# A helical minibinder on a response regulator surface

The binder covered a patch formed by a short helix near the target's N terminus, the acidic loop leading into it, and a neighboring loop carrying a lysine and a proline. The target was a LytR/AlgR family response regulator transcription factor from Alteromonadales.

Target sequence: MLNTIIVDDEPLAHDVILHHLSAHKDINISGQYLNAKDALCALATSSIDLLFLDINMPELSGIALLKVLANRPQVIIISAYQEYALAGFELDVTDYLLKPVSAQRLEQALNKVRKKENT

Starting binder, 92 residues: PSARILRELRRALSTFYRHFYRLLPDGEAKRRLRRHFRRFMRENPGNLTEEAFLGSRFGRFVREQIRETGSETMRELFDLLLPRLRLIMAQA

Backbone model:
Amino acid sequence: MLNTIIVDDEPLAHDVILHHLSAHKDINISGQYLNAKDALCALATSSIDLLFLDINMPELSGIALLKVLANRPQVIIISAYQEYALAGFELDVTDYLLKPVSAQRLEQALNKVRKKENT
Amino acid sequence: PSARILRELRRALSTFYRHFYRLLPDGEAKRRLRRHFRRFMRENPGNLTEEAFLGSRFGRFVREQIRETGSETMRELFDLLLPRLRLIMAQA
């Protein structure tokens, strides 16, 4: 079981991810957050294995959130903008997905997560 | 509906629009989607219900694009919008 949180300021974006994750029994959604502040609190107080993170959030961006994490989970960035893919590479995130997320691309990203968890 | 509920409805529809827009081919389809969305939001400032969306040129154009493309991602996004709108209205 991968303890997973979703961080995105758009409620419909959560709905899309949850819809696709319903096919993946090894994923446990332990929290959903609409802002970086609440997500940081959860990350500090819980054992989280996987983070779905929107980088385009008001106030504190997803990139800024990643830079302040001391012990970070595997990260899949989900973004409206392809131009931030270089930033994801520099932060060594597991994968980078464009919105709206398709079932196929999410499965590919999860397979990368699973490979790292098995090593 | 309250100002909070209207803001949530606008947010859900705007999120849907931005995501659906990215799925369309560049050119006329994107221009038509933008025009229909802007008109819908301007003409329905206090009536952003599922029924208003489905009856609008915006909603009809979205369904036309789903049929023409056969896109599973478009259809899934559309199918997720409708219960989100109902959920927001149920909070009123």

Helices 1 and 5 of the binder faced this patch. All structures and changes in binding came from computation, with nothing measured at the bench. Each mutant was compared with the parent sequence, meaning the best design up to that point. Residues belong to the binder unless marked as the target's.

## Helices 1 and 5 across the patch

The first mutant was H19->A + L23->K + R84->G. Binder H19 had hydrogen-bonded to target E10 and rested against target K99 and P100. L23 had also touched target P100, while R84 had met target P11 and formed a salt bridge with target D15. The mutant ranked far worse, and no reliable bound arrangement emerged. Removing two polar interactions while putting a charge beside a proline ring probably cost too much.

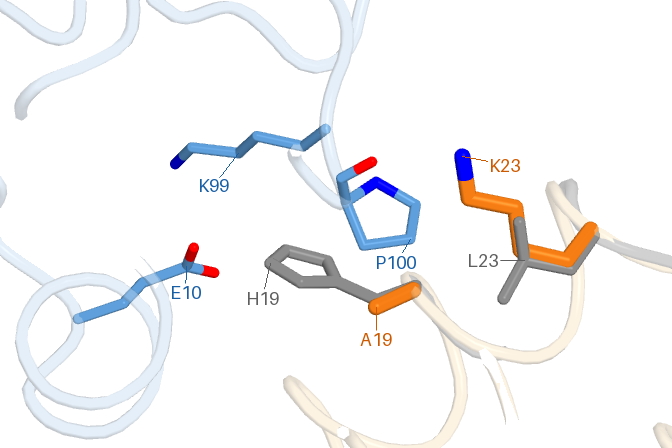
H19->A and L23->K overlaid on the parent's pose near target E10, K99 and P100, with old side chains gray, new ones orange and target residues blue. In every panel, a dashed line is a polar contact in that particular model; the text follows the consensus of the predictions, so the two can differ.

Next came T15->I + L23->Y + L80->F. T15 had hydrogen-bonded to target E10 and touched target L12, L23 had covered target P100, and L80 had lain against target D15, V16 and H19. Predicted binding was far weaker, and the binder's placement became uncertain. Isoleucine lacks threonine's hydroxyl, and the two aromatic rings may have crowded sites that suited leucine.

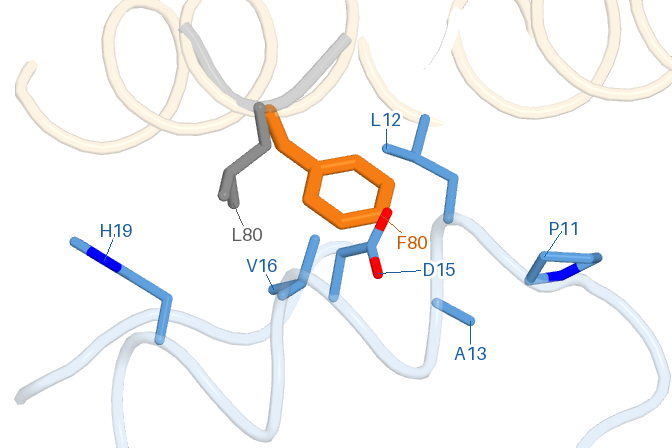
L80->F superimposed on the parent's pose beside target D15, V16 and H19.

In R11->Q + T73->Q, the old arginine had only grazed target D9 and P11, and the threonine had touched target P100. This mutant ranked better and became the parent sequence. Q11 hydrogen-bonded to the backbone of target D9, and Q73 reached target S102. Glutamine's flexible, neutral amide plausibly suited these loops, although the two contributions could not be separated.

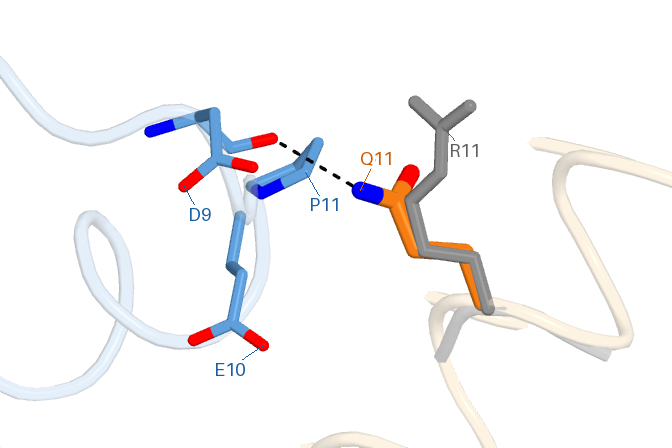
R11->Q beside target D9, E10 and P11.

T15->R + L23->D + R84->K replaced the partners of target E10, P100 and D15, respectively. A large predicted loss followed, leaving no dependable model of the complex. Although arginine could in principle pair with target E10, it may have been too long for this site, and aspartate offered little nonpolar surface for a proline.

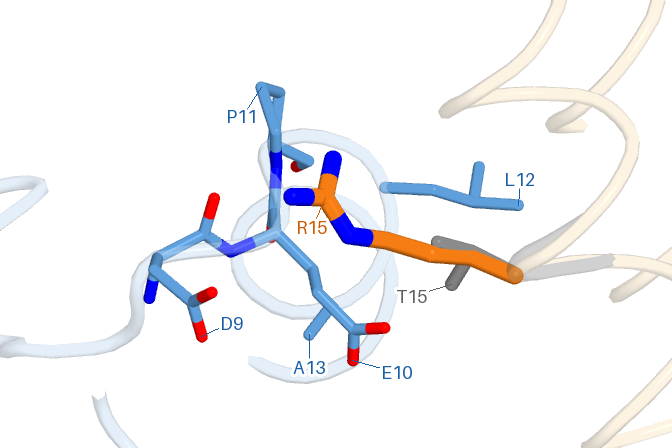
T15->R placed on the parent's pose near target D9, E10 and L12.

## Position 19 and the scaffold behind it

S2->P + H19->M + L33->F altered two residues without lasting target contacts, along with the histidine lying against target K99 and P100. Predicted binding was stronger, and all three edits were carried forward. M19 kept those neighbors and added target A13. A flexible, nonpolar chain seemed to fit between the target's helix and loop, though P2 and F33 might have helped through the binder's own fold.

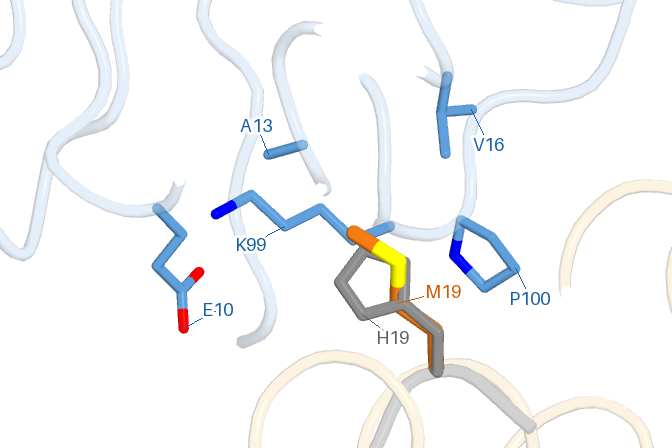
H19->M among target A13, K99 and P100.

L13->H + L48->P + Q65->M changed sites in helix 1, a loop and helix 4, none of which had consistently touched the target. The ranking was essentially unchanged, so the parent sequence stayed. The new residues also remained off the interface. M19 picked up a contact with target V16, without evident benefit.

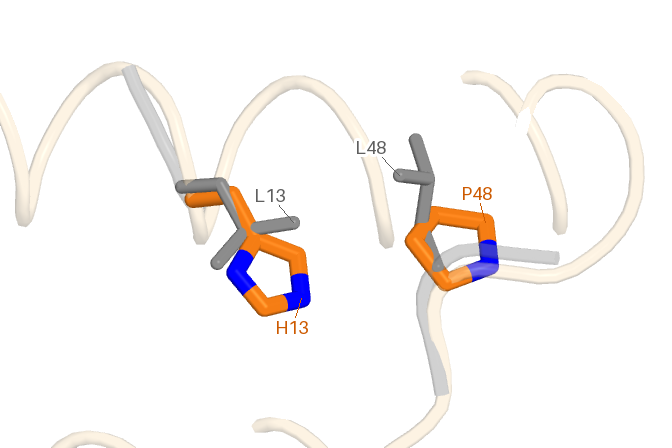
L13->H and L48->P, with no target residue close enough to draw.

With Q11->F + M19->W + E76->H, the contacts at stake were Q11's bond to the target D9 backbone, M19's fit against target A13, K99 and P100, and E76's contact with target H19. The mutant was far inferior by the score and could not be placed reliably. Phenylalanine could not supply the side-chain hydrogen bond, and rigid tryptophan was perhaps too broad for methionine's space.

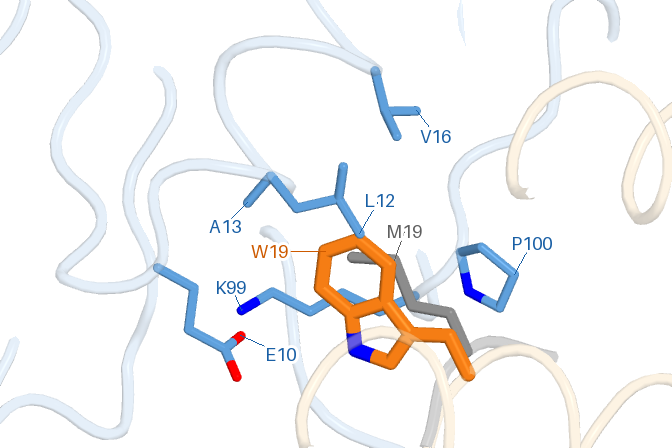
M19->W amid target A13, V16, K99 and P100.

## Helix 5 and neighboring helix 4

E76->R + L77->W + L81->F lay entirely in helix 5. E76 had touched target H19, L77 had leaned on target P100, and L81 had just brushed target L12. It ranked far worse, with no trustworthy binding geometry. A charge reversal and two larger side chains may have disturbed how the helix sat, but no single edit could be blamed.

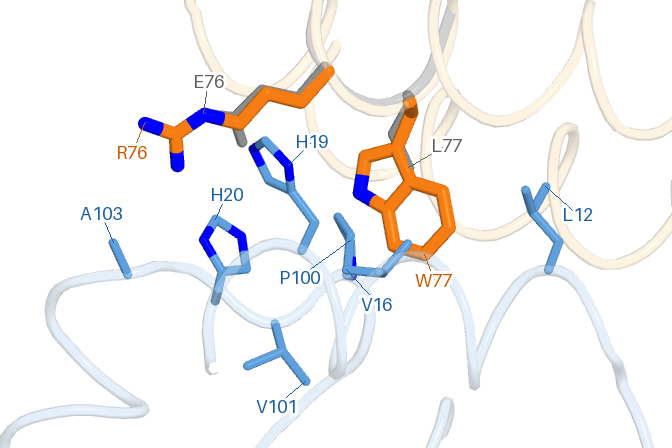
L77->W and E76->R overlaid on the parent's pose near target V16, H19, H20 and P100.

L77->F + R84->L replaced the leucine against target P100 and the arginine that met target P11 and D15. Predicted binding was much weaker, and the bound position was unresolved. Leucine could not preserve the salt bridge to target D15, and an aromatic ring at 77 may again have been too bulky.

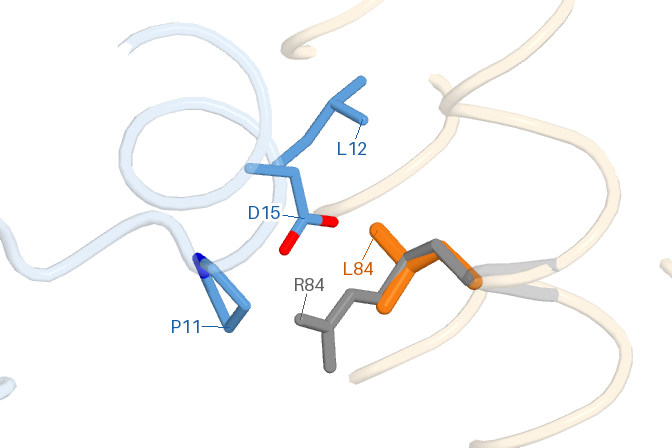
R84->L set on the parent's pose beside target P11, L12 and D15.

In V62->A + R63->M, neither helix 4 residue had made a persistent target contact. The result was level by the score, and the edits were not kept. Neither replacement engaged the target, which probably explained the indifference.

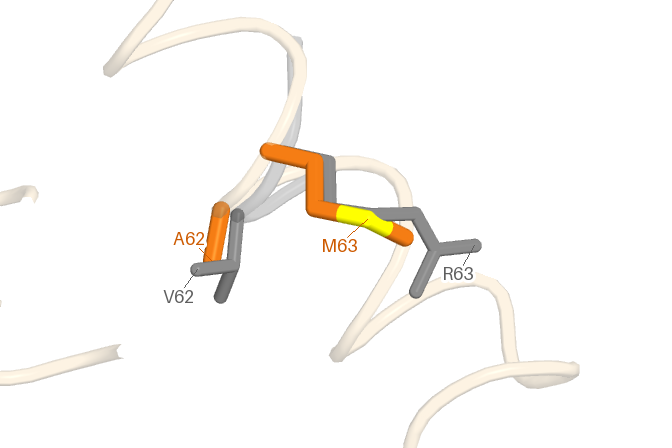
V62->A and R63->M, with no target residue within drawing range.

F61->Y + L81->F + P83->K combined two sites off the interface with the leucine that skimmed target L12. It brought a predicted gain and became the parent sequence. F81 now packed against target L12, while E76 largely withdrew from target H19 and L77 lost its contact with target P100. The larger ring plausibly closed a nonpolar gap, and removing a proline may have steadied helix 5. The result also suggested that L81->F alone had not caused the earlier helix 5 loss.

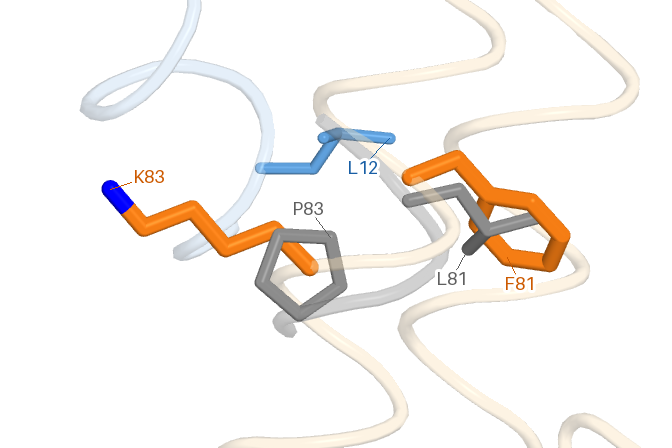
L81->F and P83->K, shown with target L12.

## Around the target's acidic residues

Q11->H + R18->T + E76->R changed the glutamine bonded to the target D9 backbone, the arginine paired with target E10, and a glutamate now only grazing target H19 and H20. The predicted loss was large, and no convincing complex formed in the model. Losing R18's salt bridge was a likely contributor, since threonine is short and uncharged.

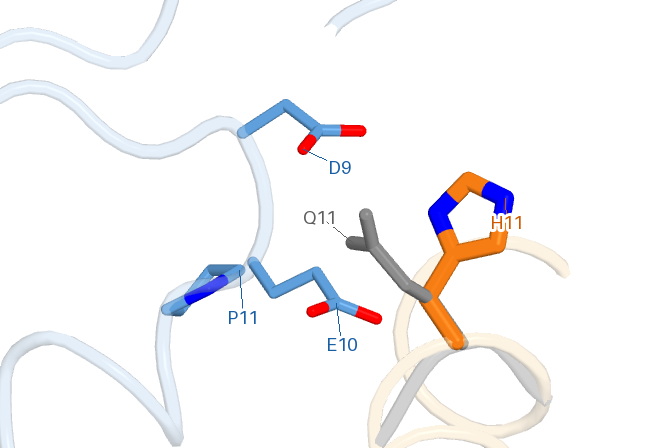
Q11->H superimposed on the parent's pose near target D9, E10 and P11.

Before T15->R + M19->Q + R84->L, the threonine had bonded to target E10, the methionine had nestled against target A13, K99 and P100, and the arginine had paired with target D15. This mutant ranked far worse, and its placement was unreliable. Glutamine approaches methionine in length, but its polar tip probably suited the site less well. The other two edits had each already appeared in a large predicted loss.

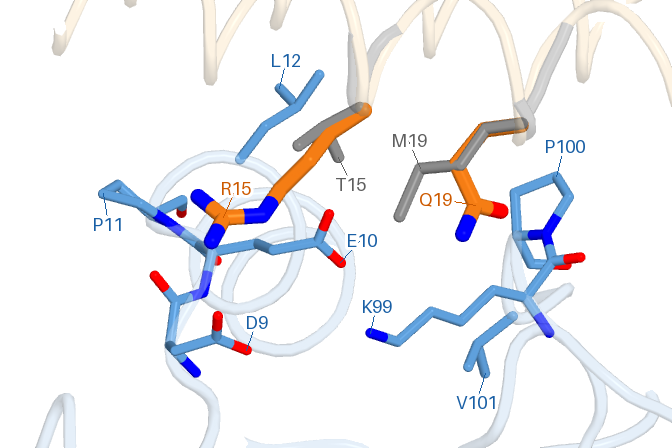
T15->R and M19->Q placed on the parent's pose near target E10, L12, K99 and P100.

In T15->V + E76->A + F81->W, T15 had bonded to target E10, E76 had skimmed target H19 and H20, and F81 had rested on target L12. The mutant proved far inferior by the score. V15 still touched target E10 and L12, but without the hydrogen bond. A76 met target H19, and W81 stayed on target L12, joined by L77. R22 gained a bond to the target A80 backbone and a contact with target P100. Because valine nearly matches threonine in shape, the missing hydroxyl was a reasonable suspect, though the contacts did not fully explain so large a loss.

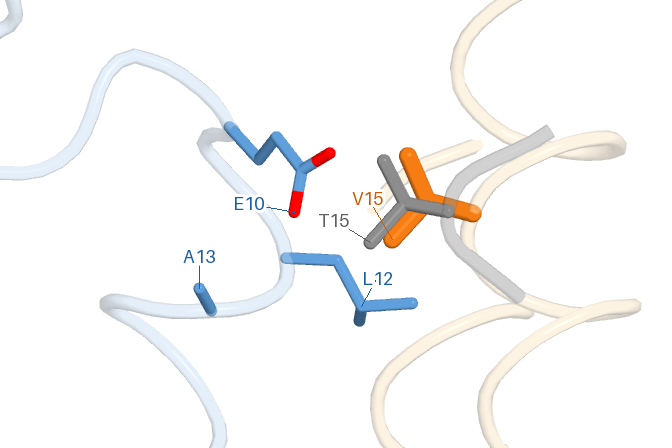
T15->V beside target E10, L12 and A13.

M19->V + E76->Q + R84->K altered the methionine against target A13, K99 and P100, the glutamate near target H19 and H20, and the arginine at target P11 and D15. Predicted binding was far weaker, with no well-defined bound position. Valine may have been too short to span methionine's site. Lysine kept the positive charge but lacked arginine's reach and its forked hydrogen-bonding group.

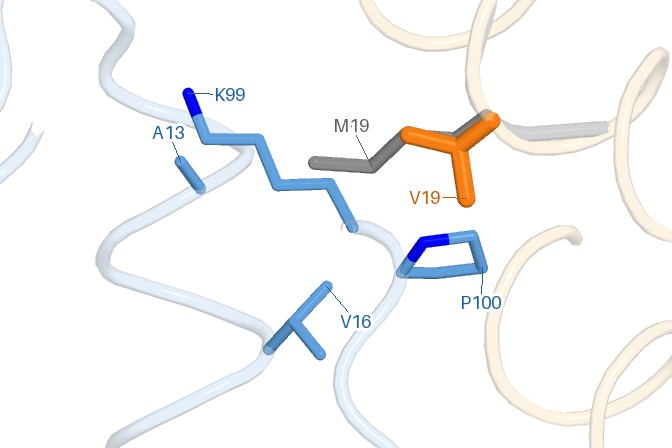
M19->V overlaid on the parent's pose among target A13, V16, K99 and P100.

A12->E + T15->I replaced an alanine that lightly touched target L12 and the threonine bonded to target E10. It ranked worse, so the parent sequence stood. Binder E12 only brushed target P11 and L12, and I15 kept the packing without the hydrogen bond. Q11 lost its bond to target D9, and F81 left target L12, although M19 and L77 now touched that leucine and E76 regained target H19. As with valine, added packing apparently did not make up for lost polar contacts.

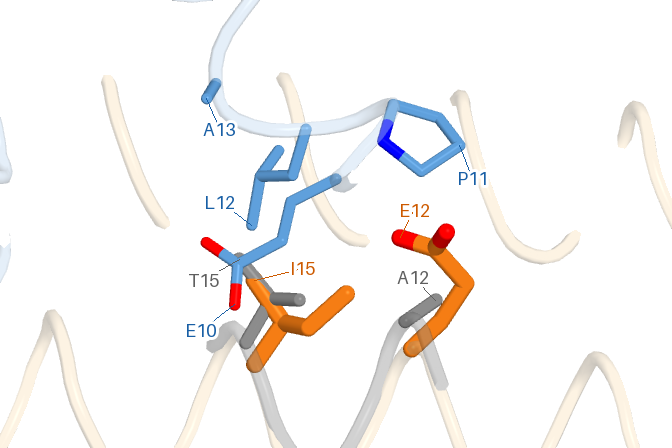
T15->I and A12->E near target E10, P11, L12 and A13.

## The interface as a whole

The best design came from the F61->Y + L81->F + P83->K mutant, which also inherited R11->Q + T73->Q and S2->P + H19->M + L33->F. It ranked far better than the start, and its interface was predicted with confidence.

Best sequence: PPARILRELRQALSTFYRMFYRLLPDGEAKRRFRRHFRRFMRENPGNLTEEAFLGSRFGRYVREQIRETGSEQMRELFDLFLKRLRLIMAQA

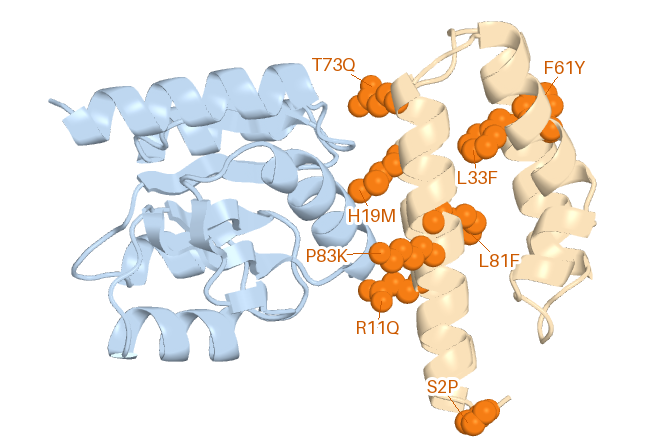
The whole final complex, with the target pale blue, the binder pale orange and side chains that differ from the start as orange spheres.

Since edits always came in groups, preferences at single positions remained inferences. On helix 1, the predictions favored polar partners for the target's acidic loop: an amide at 11 for the target D9 backbone, and a small hydroxyl-bearing residue at 15 plus arginine at 18 for target E10. They favored a slender, nonpolar methionine at 19 between target A13, K99 and P100, with leucine at 23 against that proline. R22 added a hydrogen bond to the target K99 backbone.

On helix 5, the favored design used glutamine at 73 to bond to the target P100 backbone and touch target S102. It placed leucine at 80 along the target helix, phenylalanine at 81 on target L12, and arginine at 84 opposite target D15.

The predictions argued against giving up T15, R18 or R84, even for similar residues such as valine at 15 or lysine at 84. They also disfavored combinations with short side chains, glutamine or tryptophan at 19, charged residues at 23, or aromatic rings at 23, 77 and 80. Every mutant that replaced E76 ranked far worse too, though its light contacts did not explain why. Overall, they favored closely fitted nonpolar packing with the polar bonds to target E10 and D15 left intact.